# Fitting a helical minibinder to a nickel-binding periplasmic protein

The chemical problem at this site on the Herbaspirillum nickel-binding periplasmic protein was its mixed surface. Aromatic and aliphatic side chains, many on loops, lay among polar and charged ones, so a binder had to cover greasy patches without stranding hydrogen-bonding groups. All structures and binding changes here were computed, not measured.

Target sequence: MKISRRSVLGSLLLSAVFGPGLAMADTPVQKQTDTLIYLHAVEPASLFQWWTQATYPKREILDSLVYLDENSKLHPWLAKSWSQKGTVWTFKLRDDVTFIDGSRLDAATVAKNFDFWKKLTTSVPDSYFKDAKVVDQYTVEFHTTHPQPYLADMLSSALFGINSGPSLDRDLKELGEKPIGSGPFYLKEWKHGEEIVFERNDN

Starting minibinder: SDDLLDEIYYGIPKELMKLMNHIMRRMLEDKNYNEEPIKEMKELIKLIEEVIEKIDPKNEEIRETLEQMKETVKQTKEVLKQMEQ

Computed backbone of the complex, before any changes:
């Protein structure tokens, strides 16, 4: 049973290679902790948050107000807490978040993102996003035309990732070339037709 | 520019479909068949349908994907109608 014994020995060697010390001797190519390389198999037309969900890890660049886990439960992310009273959703923001461009997360930044989303498409109805109101530096309200019990769930989508305030002064093409968020990685370089390089955000 | 803009709009209904499925799941698990969540879901479905209708399919693959989205929306509307009963 030559083949069976060779296969068993091959499996044992593979198991030994999985050990910490032996894995270093025959380490497969891995992405470094400081760098994430998006390999060019299907290059996105834009890194804008509405397009790029299927083709790059937008969650690594942009954070949302709330996080939705695999059990359909909402958790704090950029917002520490939230509540609904009728047609008013109130979000209390973290005060310790900085975007890669040095600007800070605050209520004005969130309201600016909301206004940006509404300007990009006429398909976003006032029933979800009537307006956004800055209450204080770290408190923002989203207003709806009638109660929307799942608005926080909607805001957990990558569709509503938060861009830095200054980045939203650029046009859509420029924003899609270099999104600026608060996530664990940022766009270092986009070599069109080759690769997209992301680097760890040390903040 | 026209092709780039159409590709950006393609991502919108995909994300909205994920939200539709998530909220429907929550409504069913929580047995939340009240008037407000049902109205919210109907509005989300209408938004998805309106966005899909604005997309000019550039090739057969995109057209087929949009048709699959329309079929999923139709099935979701049927479930929602049963929840109202």
């Amino acid at each position: 049973m030559k083949i069976s014994r060779r296969s068993v020995l091959g499996s044992l060697l593979l198991s030994a290679v999985f050990g910490p010390g032996l894995a270093m001797a025959d380490t497969p190519v891995q992405k470094q902790t400081d760098t994430l390389i998006y390999l060019h198999a299907v290059e996105p037309a834009s890194l804008f948050q509405w397009w790029t969900q299927a083709t790059y890890p937008k969650r690594e660049i942009l954070d949302s107000l709330v996080y939705l886990d695999e059990n359909s439960k909402l958790h704090p992310w950029l917002a520490k807490s939230w509540s609904q009273k009728g047609t008013v959703w109130t979000f209390k923001l973290r005060d310790d978040v900085t975007f890669i461009d040095g600007s800070r997360l605050d209520a004005a930044t969130v309201a600016k993102n909301f206004d940006f989303w509404k300007k990009l498409t006429t398909s976003v109805p006032d029933s979800y996003f009537k307006d956004a109101k800055v209450v204080d530096q770290y408190t923002v309200e989203f207003h709806t035309t009638h109660p929307q019990p799942y608005l926080a769930d909607m805001l957990s989508s990558a569709l509503f990732g938060i861009n830095s305030g200054p980045s939203l002064d650029r046009d859509l093409k420029e924003l899609g070339e270099k999104p600026i968020g608060s996530g664990p990685f940022y766009l270092k370089e986009w070599k069109h037709g080759e690769e997209i390089v992301f680097e760890r955000n040390d903040n | 520019s026209d092709d780039l803009l159409d590709e950006i709009y393609y991502g919108i209904p995909k994300e909205l479909m994920k939200l539709m499925n998530h909220i429907m799941r929550r409504m069913l698990e929580d047995k939340n068949y009240n008037e407000e969540p049902i109205k919210e879901m109907k509005e989300l479905i209408k938004l998805i349908e309106e966005v899909i209708e604005k997309i000019d399919p550039k090739n057969e693959e995109i057209r087929e994907t949009l048709e699959q989205m329309k079929e999923t929306v139709k099935q979701t509307k049927e479930v929602l109608k049963q929840m109202e009963q």

Each variant was compared with the parent sequence, meaning the best design up to that point. Mutations always refer to the binder.

## Helix 1 and the loop after it

Put simply, Lys31Gly was predicted to leave the binder sticking about as tightly as before. Neither side chain at this loop position touched the target steadily. The pose shifted, but the parent sequence stayed.

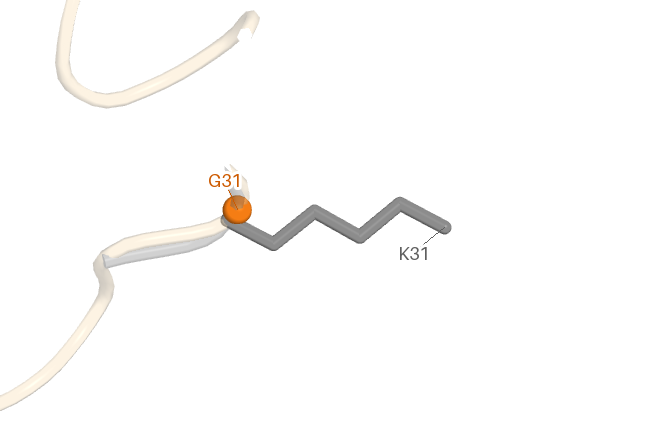
Lys31Gly, with the old side chain gray and the new residue orange; target residues are blue in close-ups, though none is near enough here. Each close-up shows one of several predicted models, with close polar atoms joined by dashes; some don't hold up in repeat predictions, and the text doesn't count them.

Binding-wise, the Glu7Phe and Ile23Tyr variant was predicted to be impaired, and it was dropped. In helix 1, Glu7 had rested against the target's Trp51 and Ile23 against its Tyr150. The variant could not be placed reliably. Either ring may have been too bulky, but their effects could not be separated.

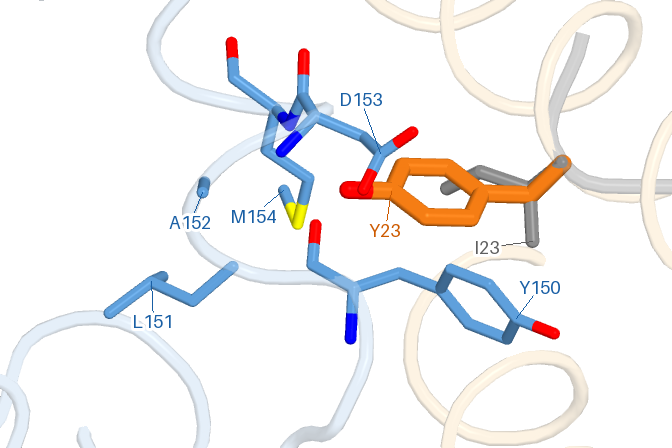
Ile23Tyr beside target residues Tyr150 to Met154.

Asp30Glu was likely an improvement, and it entered the parent sequence. Asp30, at the end of helix 1, had no steady partner, whereas Glu30 hydrogen-bonded to the target's Tyr150. The extra methylene plausibly brought the carboxylate within reach. The binder's Asn21 also picked up the target's Val17.

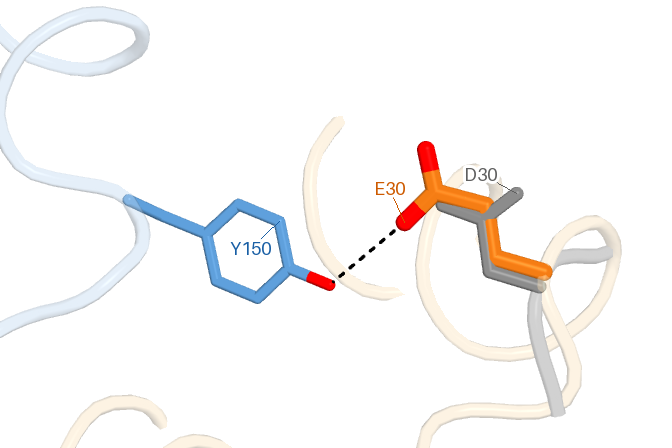
Asp30Glu with the target's Tyr150.

Arg26Met with Leu28Phe was likely, relative to the parent sequence, very detrimental to binding, and was discarded. In helix 1, Arg26 had lain against the target's Tyr150 and formed a salt bridge with Asp153, while Leu28 touched the target's Leu9 and Leu13. No dependable pose emerged. Methionine cannot form that salt bridge, though the larger phenylalanine could also have been responsible.

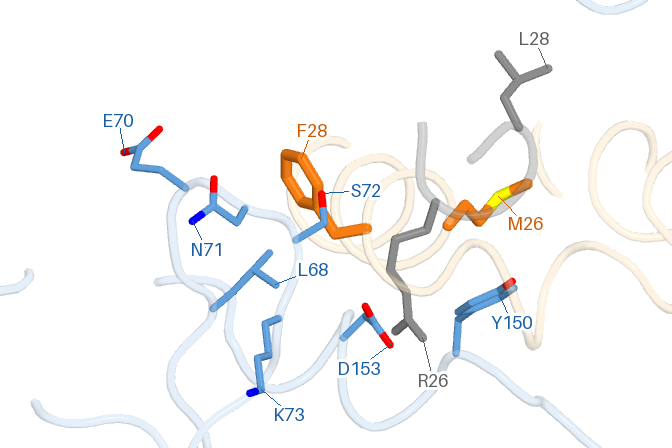
Arg26Met and Leu28Phe near target residues including Leu68, Ser72, Tyr150 and Asp153.

## The start of helix 2 and the middle of helix 1

With Pro37Ala, the binder's affinity was predicted to rise, so the mutation was kept. Pro37, early in helix 2, had packed against the target's Pro149 and Tyr150. Alanine only grazed them, and the binder's Asn21 lost the target's Val17. These contacts do not explain the gain; alanine may simply have suited the helix better.

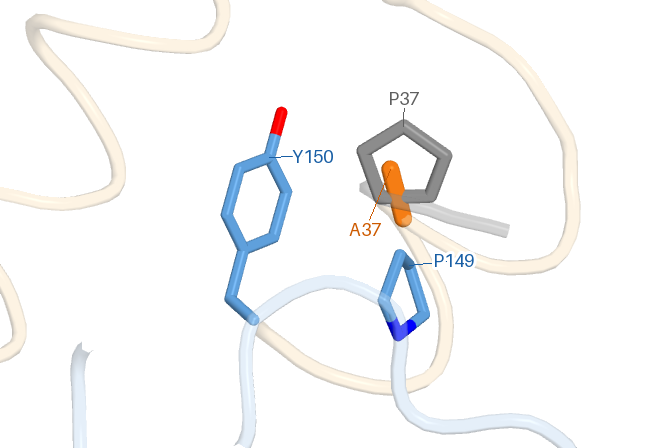
Pro37Ala beside the target's Pro149 and Tyr150.

Put simply, Leu16Val with Glu50Gln made the modelled binding far weaker, and both were dropped. Leu16 in helix 1 had packed on the target's Leu159, but the binder adopted a different pose in which Val16 met the target's Val17. Position 50, in helix 2, had no steady contact either way. Suspicion fell on the shortened leucine, although this pair alone could not establish that.

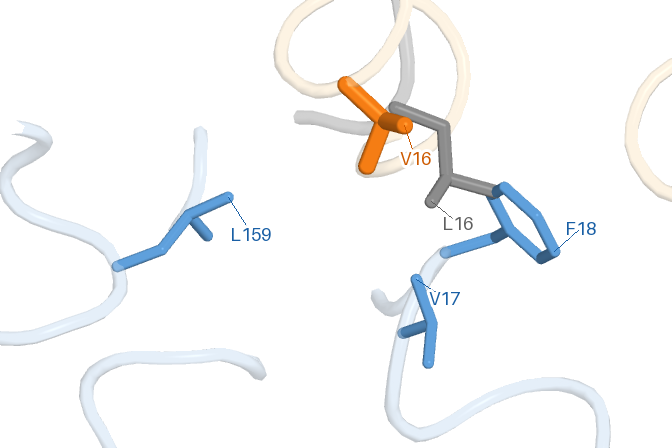
Leu16Val with the target's Val17, Phe18 and Leu159.

Binding-wise, the Asn34Ser and Glu36Asp variant was predicted to be improved, and it became the parent sequence. Loop position 34 stayed clear of the target, and Asp36 in helix 2 touched the target's Pro147 and Pro149 as Glu36 had. The pose shifted: the binder's Leu4 reached the target's Ala45, Glu30 regained its evidently intermittent bond to Tyr150, and Glu40 lost Pro149. Serine and aspartate often stabilize the start of a helix, but neither could be credited individually.

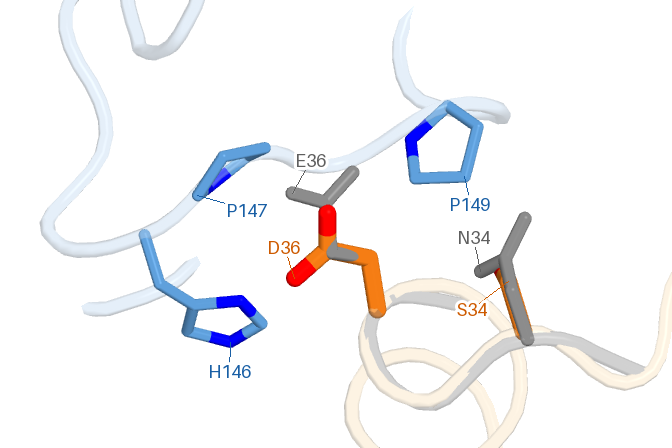
Asn34Ser and Glu36Asp near the target's His146, Pro147 and Pro149.

## Around the target's Tyr150

Glu30Leu was likely a setback, so glutamate stayed. Leucine could not hydrogen-bond to the target's Tyr150 and found no other steady partner. As the pose moved, the binder's Arg26 lost its packing on Tyr150 and Asp153, and Leu4 left the target's Ala45. Together with the aspartate result, this suggested that position 30 needed both reach and a polar tip.

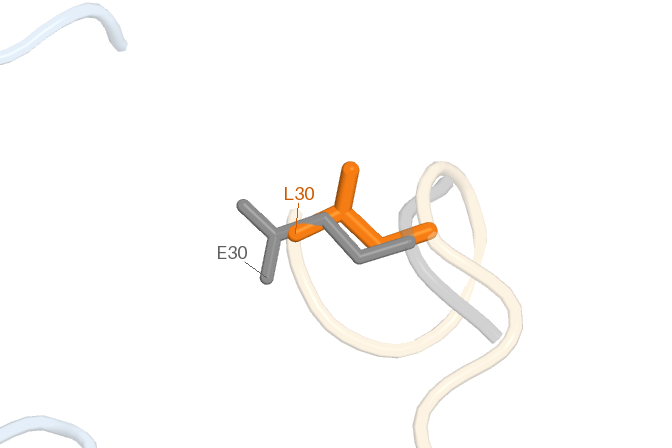
Glu30Leu, with no target residue near enough to draw.

Ala37Leu with Glu40Asn was likely very detrimental relative to the parent sequence, and was not kept. Leu37 packed on the target's His146 and Pro149, where alanine had made little contact. Glu40, also in helix 2, had touched the target's Tyr128, Gln148 and Tyr150 and hydrogen-bonded to the backbone of Tyr150 and Leu151; Asn40 only packed on Tyr128. The pose shifted, and the binder's Arg26, Asp36 and Glu43 each lost an interaction. Leucine may have pushed the helix aside, but the two mutations were confounded.

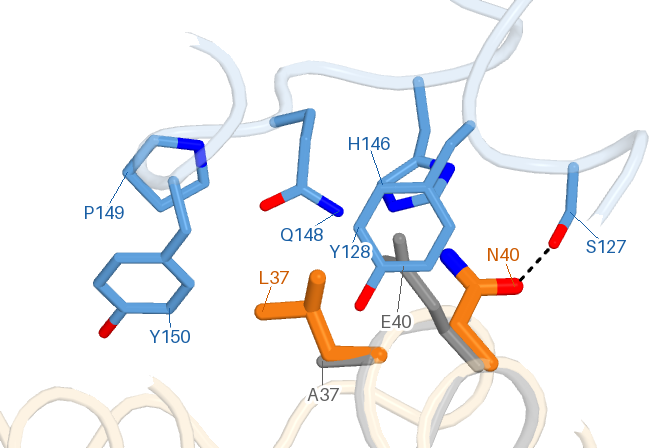
Ala37Leu and Glu40Asn near target residues including Tyr128, His146, Pro149 and Tyr150.

## Along helix 1

With Tyr10Ala, affinity was expected to fall, and tyrosine was retained. Its ring had rested on the target's Thr52, while alanine made no steady contact. A methyl group was presumably too short to cover that surface.

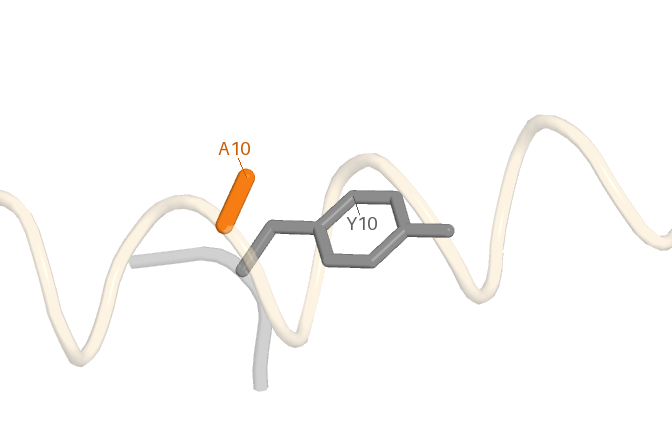
Tyr10Ala, with no target residue close enough to show.

Put simply, Leu16Val alone was predicted to make the binder stick far less tightly, and it was dropped. Valine scarcely reached the target's Leu159, the pose shifted, and the binder's Leu4 lost the target's Ala45. This mutation could therefore have accounted for the earlier loss alongside Glu50Gln. Valine is shorter than leucine and less comfortable in a helix, and either property may have mattered.

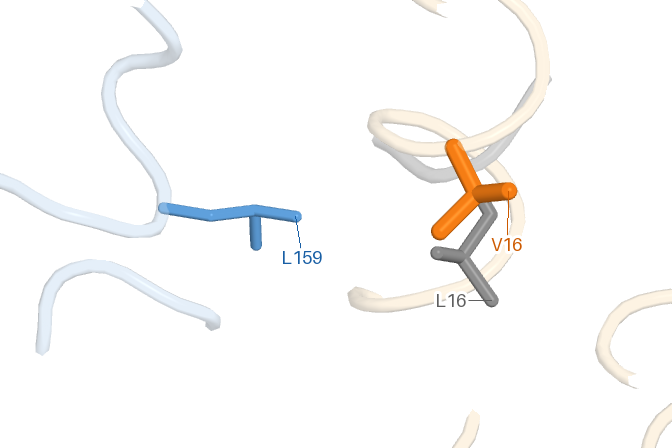
Leu16Val beside the target's Leu159.

Binding-wise, the Leu5Val and Arg26Asn variant was modelled as impaired, leaving the parent sequence in place. Val5 lost the contact that leucine had made with the target's Leu172. Asn26 touched and hydrogen-bonded to the target's Tyr150 but gave up the Asp153 salt bridge. Hydrogen bonds from the binder's Glu30, Glu40 and Glu43 to the target's Tyr150, Tyr128 and Ser127, respectively, also disappeared. Both variants lacking Arg26 had fared worse, consistent with a useful charge pair, though each carried another mutation.

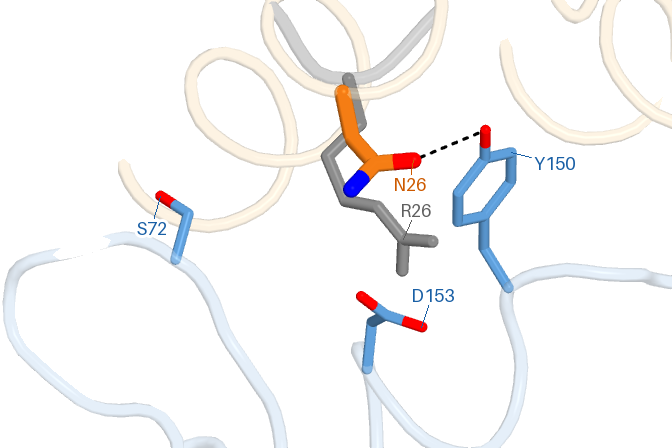
Arg26Asn with the target's Ser72, Tyr150 and Asp153.

## The edge of helix 1, and helices 2 and 3

Glu15Asp with Leu44Ile was likely a setback, and neither was carried forward. Asp15 in helix 1 kept glutamate's contact with the target's Leu159 and added a salt bridge to Lys58. In helix 2, Leu44 had packed on the target's Met154 and made a backbone hydrogen bond with Tyr128, whereas Ile44 merely brushed Tyr128. In the shifted pose, the binder's Leu4 traded the target's Ala45 for Leu172, and Leu47 gained the target's Val124. Lost packing may have outweighed the new charge pair, but neither mutation was tested alone.

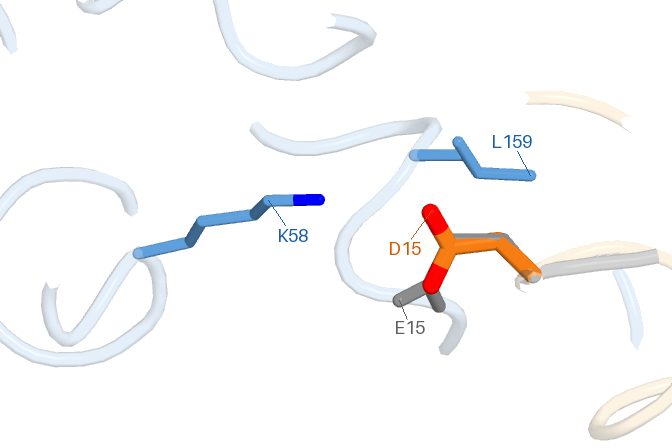
Glu15Asp with the target's Lys58 and Leu159.

Glu40Gly was likely, relative to the parent sequence, beneficial for binding, and it was adopted. Glycine kept the backbone hydrogen bond with the target's Tyr128 but surrendered all of glutamate's side-chain interactions. The pose shifted, with the binder's Glu43 gaining packing on the target's Ser127, Leu44 losing its bond to Tyr128, and Leu4 leaving Ala45. The contacts alone do not explain the gain. Perhaps glycine relieved crowding or avoided the cost of burying a charge.

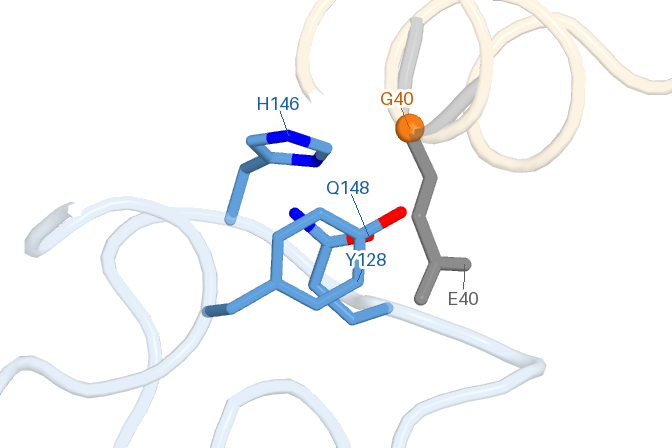
Glu40Gly near the target's Tyr128, His146 and Gln148.

With Gln68Leu, affinity was predicted to hold roughly steady, so glutamine stayed. Gln68 in helix 3 had touched the target's Pro20, and leucine made no steady contact, suggesting that this interaction contributed little.

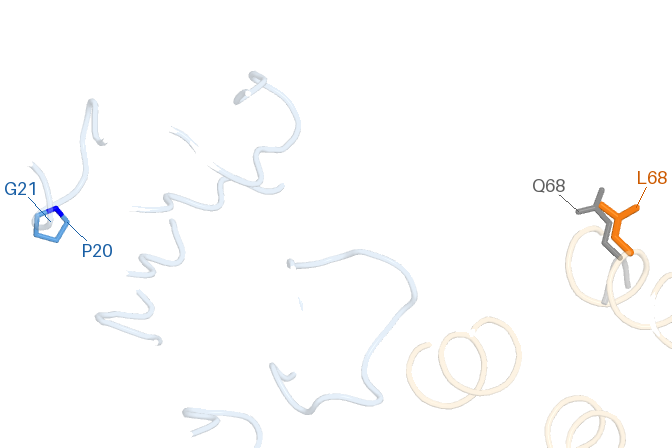
Gln68Leu near the target's Pro20 and Gly21.

## The whole interface

The best design carried Asp30Glu, Asn34Ser, Glu36Asp, Pro37Ala and Glu40Gly. It was predicted to bind far better than the starting design, with a confidently modelled interface.

Final sequence: SDDLLDEIYYGIPKELMKLMNHIMRRMLEEKNYSEDAIKGMKELIKLIEEVIEKIDPKNEEIRETLEQMKETVKQTKEVLKQMEQ

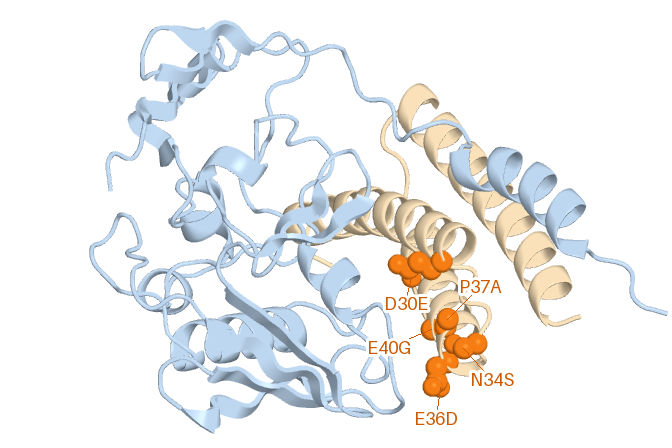
The final complex, with the target pale blue, the binder pale orange and the mutated side chains as orange spheres.

The predictions favored a nonpolar stripe along helix 1, especially Leu16 against the target's Leu159 and a large side chain such as Tyr10 against its Thr52. The binder's Ile8 and Ile12 covered the target's Trp50, and Leu19 and Ile23 covered its Met154, though none of these was varied alone. Around the target's Tyr150 and Asp153, the models favored a long polar Glu30 and, less certainly, a positive Arg26.

On helix 2, they favored small residues, Ala37 and Gly40, facing the target's Tyr128 and its loop from His146 to Tyr150, with the binder's Leu44 retained against Met154. Ser34 and Asp36 were favored as a pair, while positions 31 and 68 tolerated the substitutions tried. The predictions argued against valine at 16, alanine at 10 and leucine at 30 and, more tentatively, against removing the charge at 26 or adding bulk at 7, 23, 28 or 37.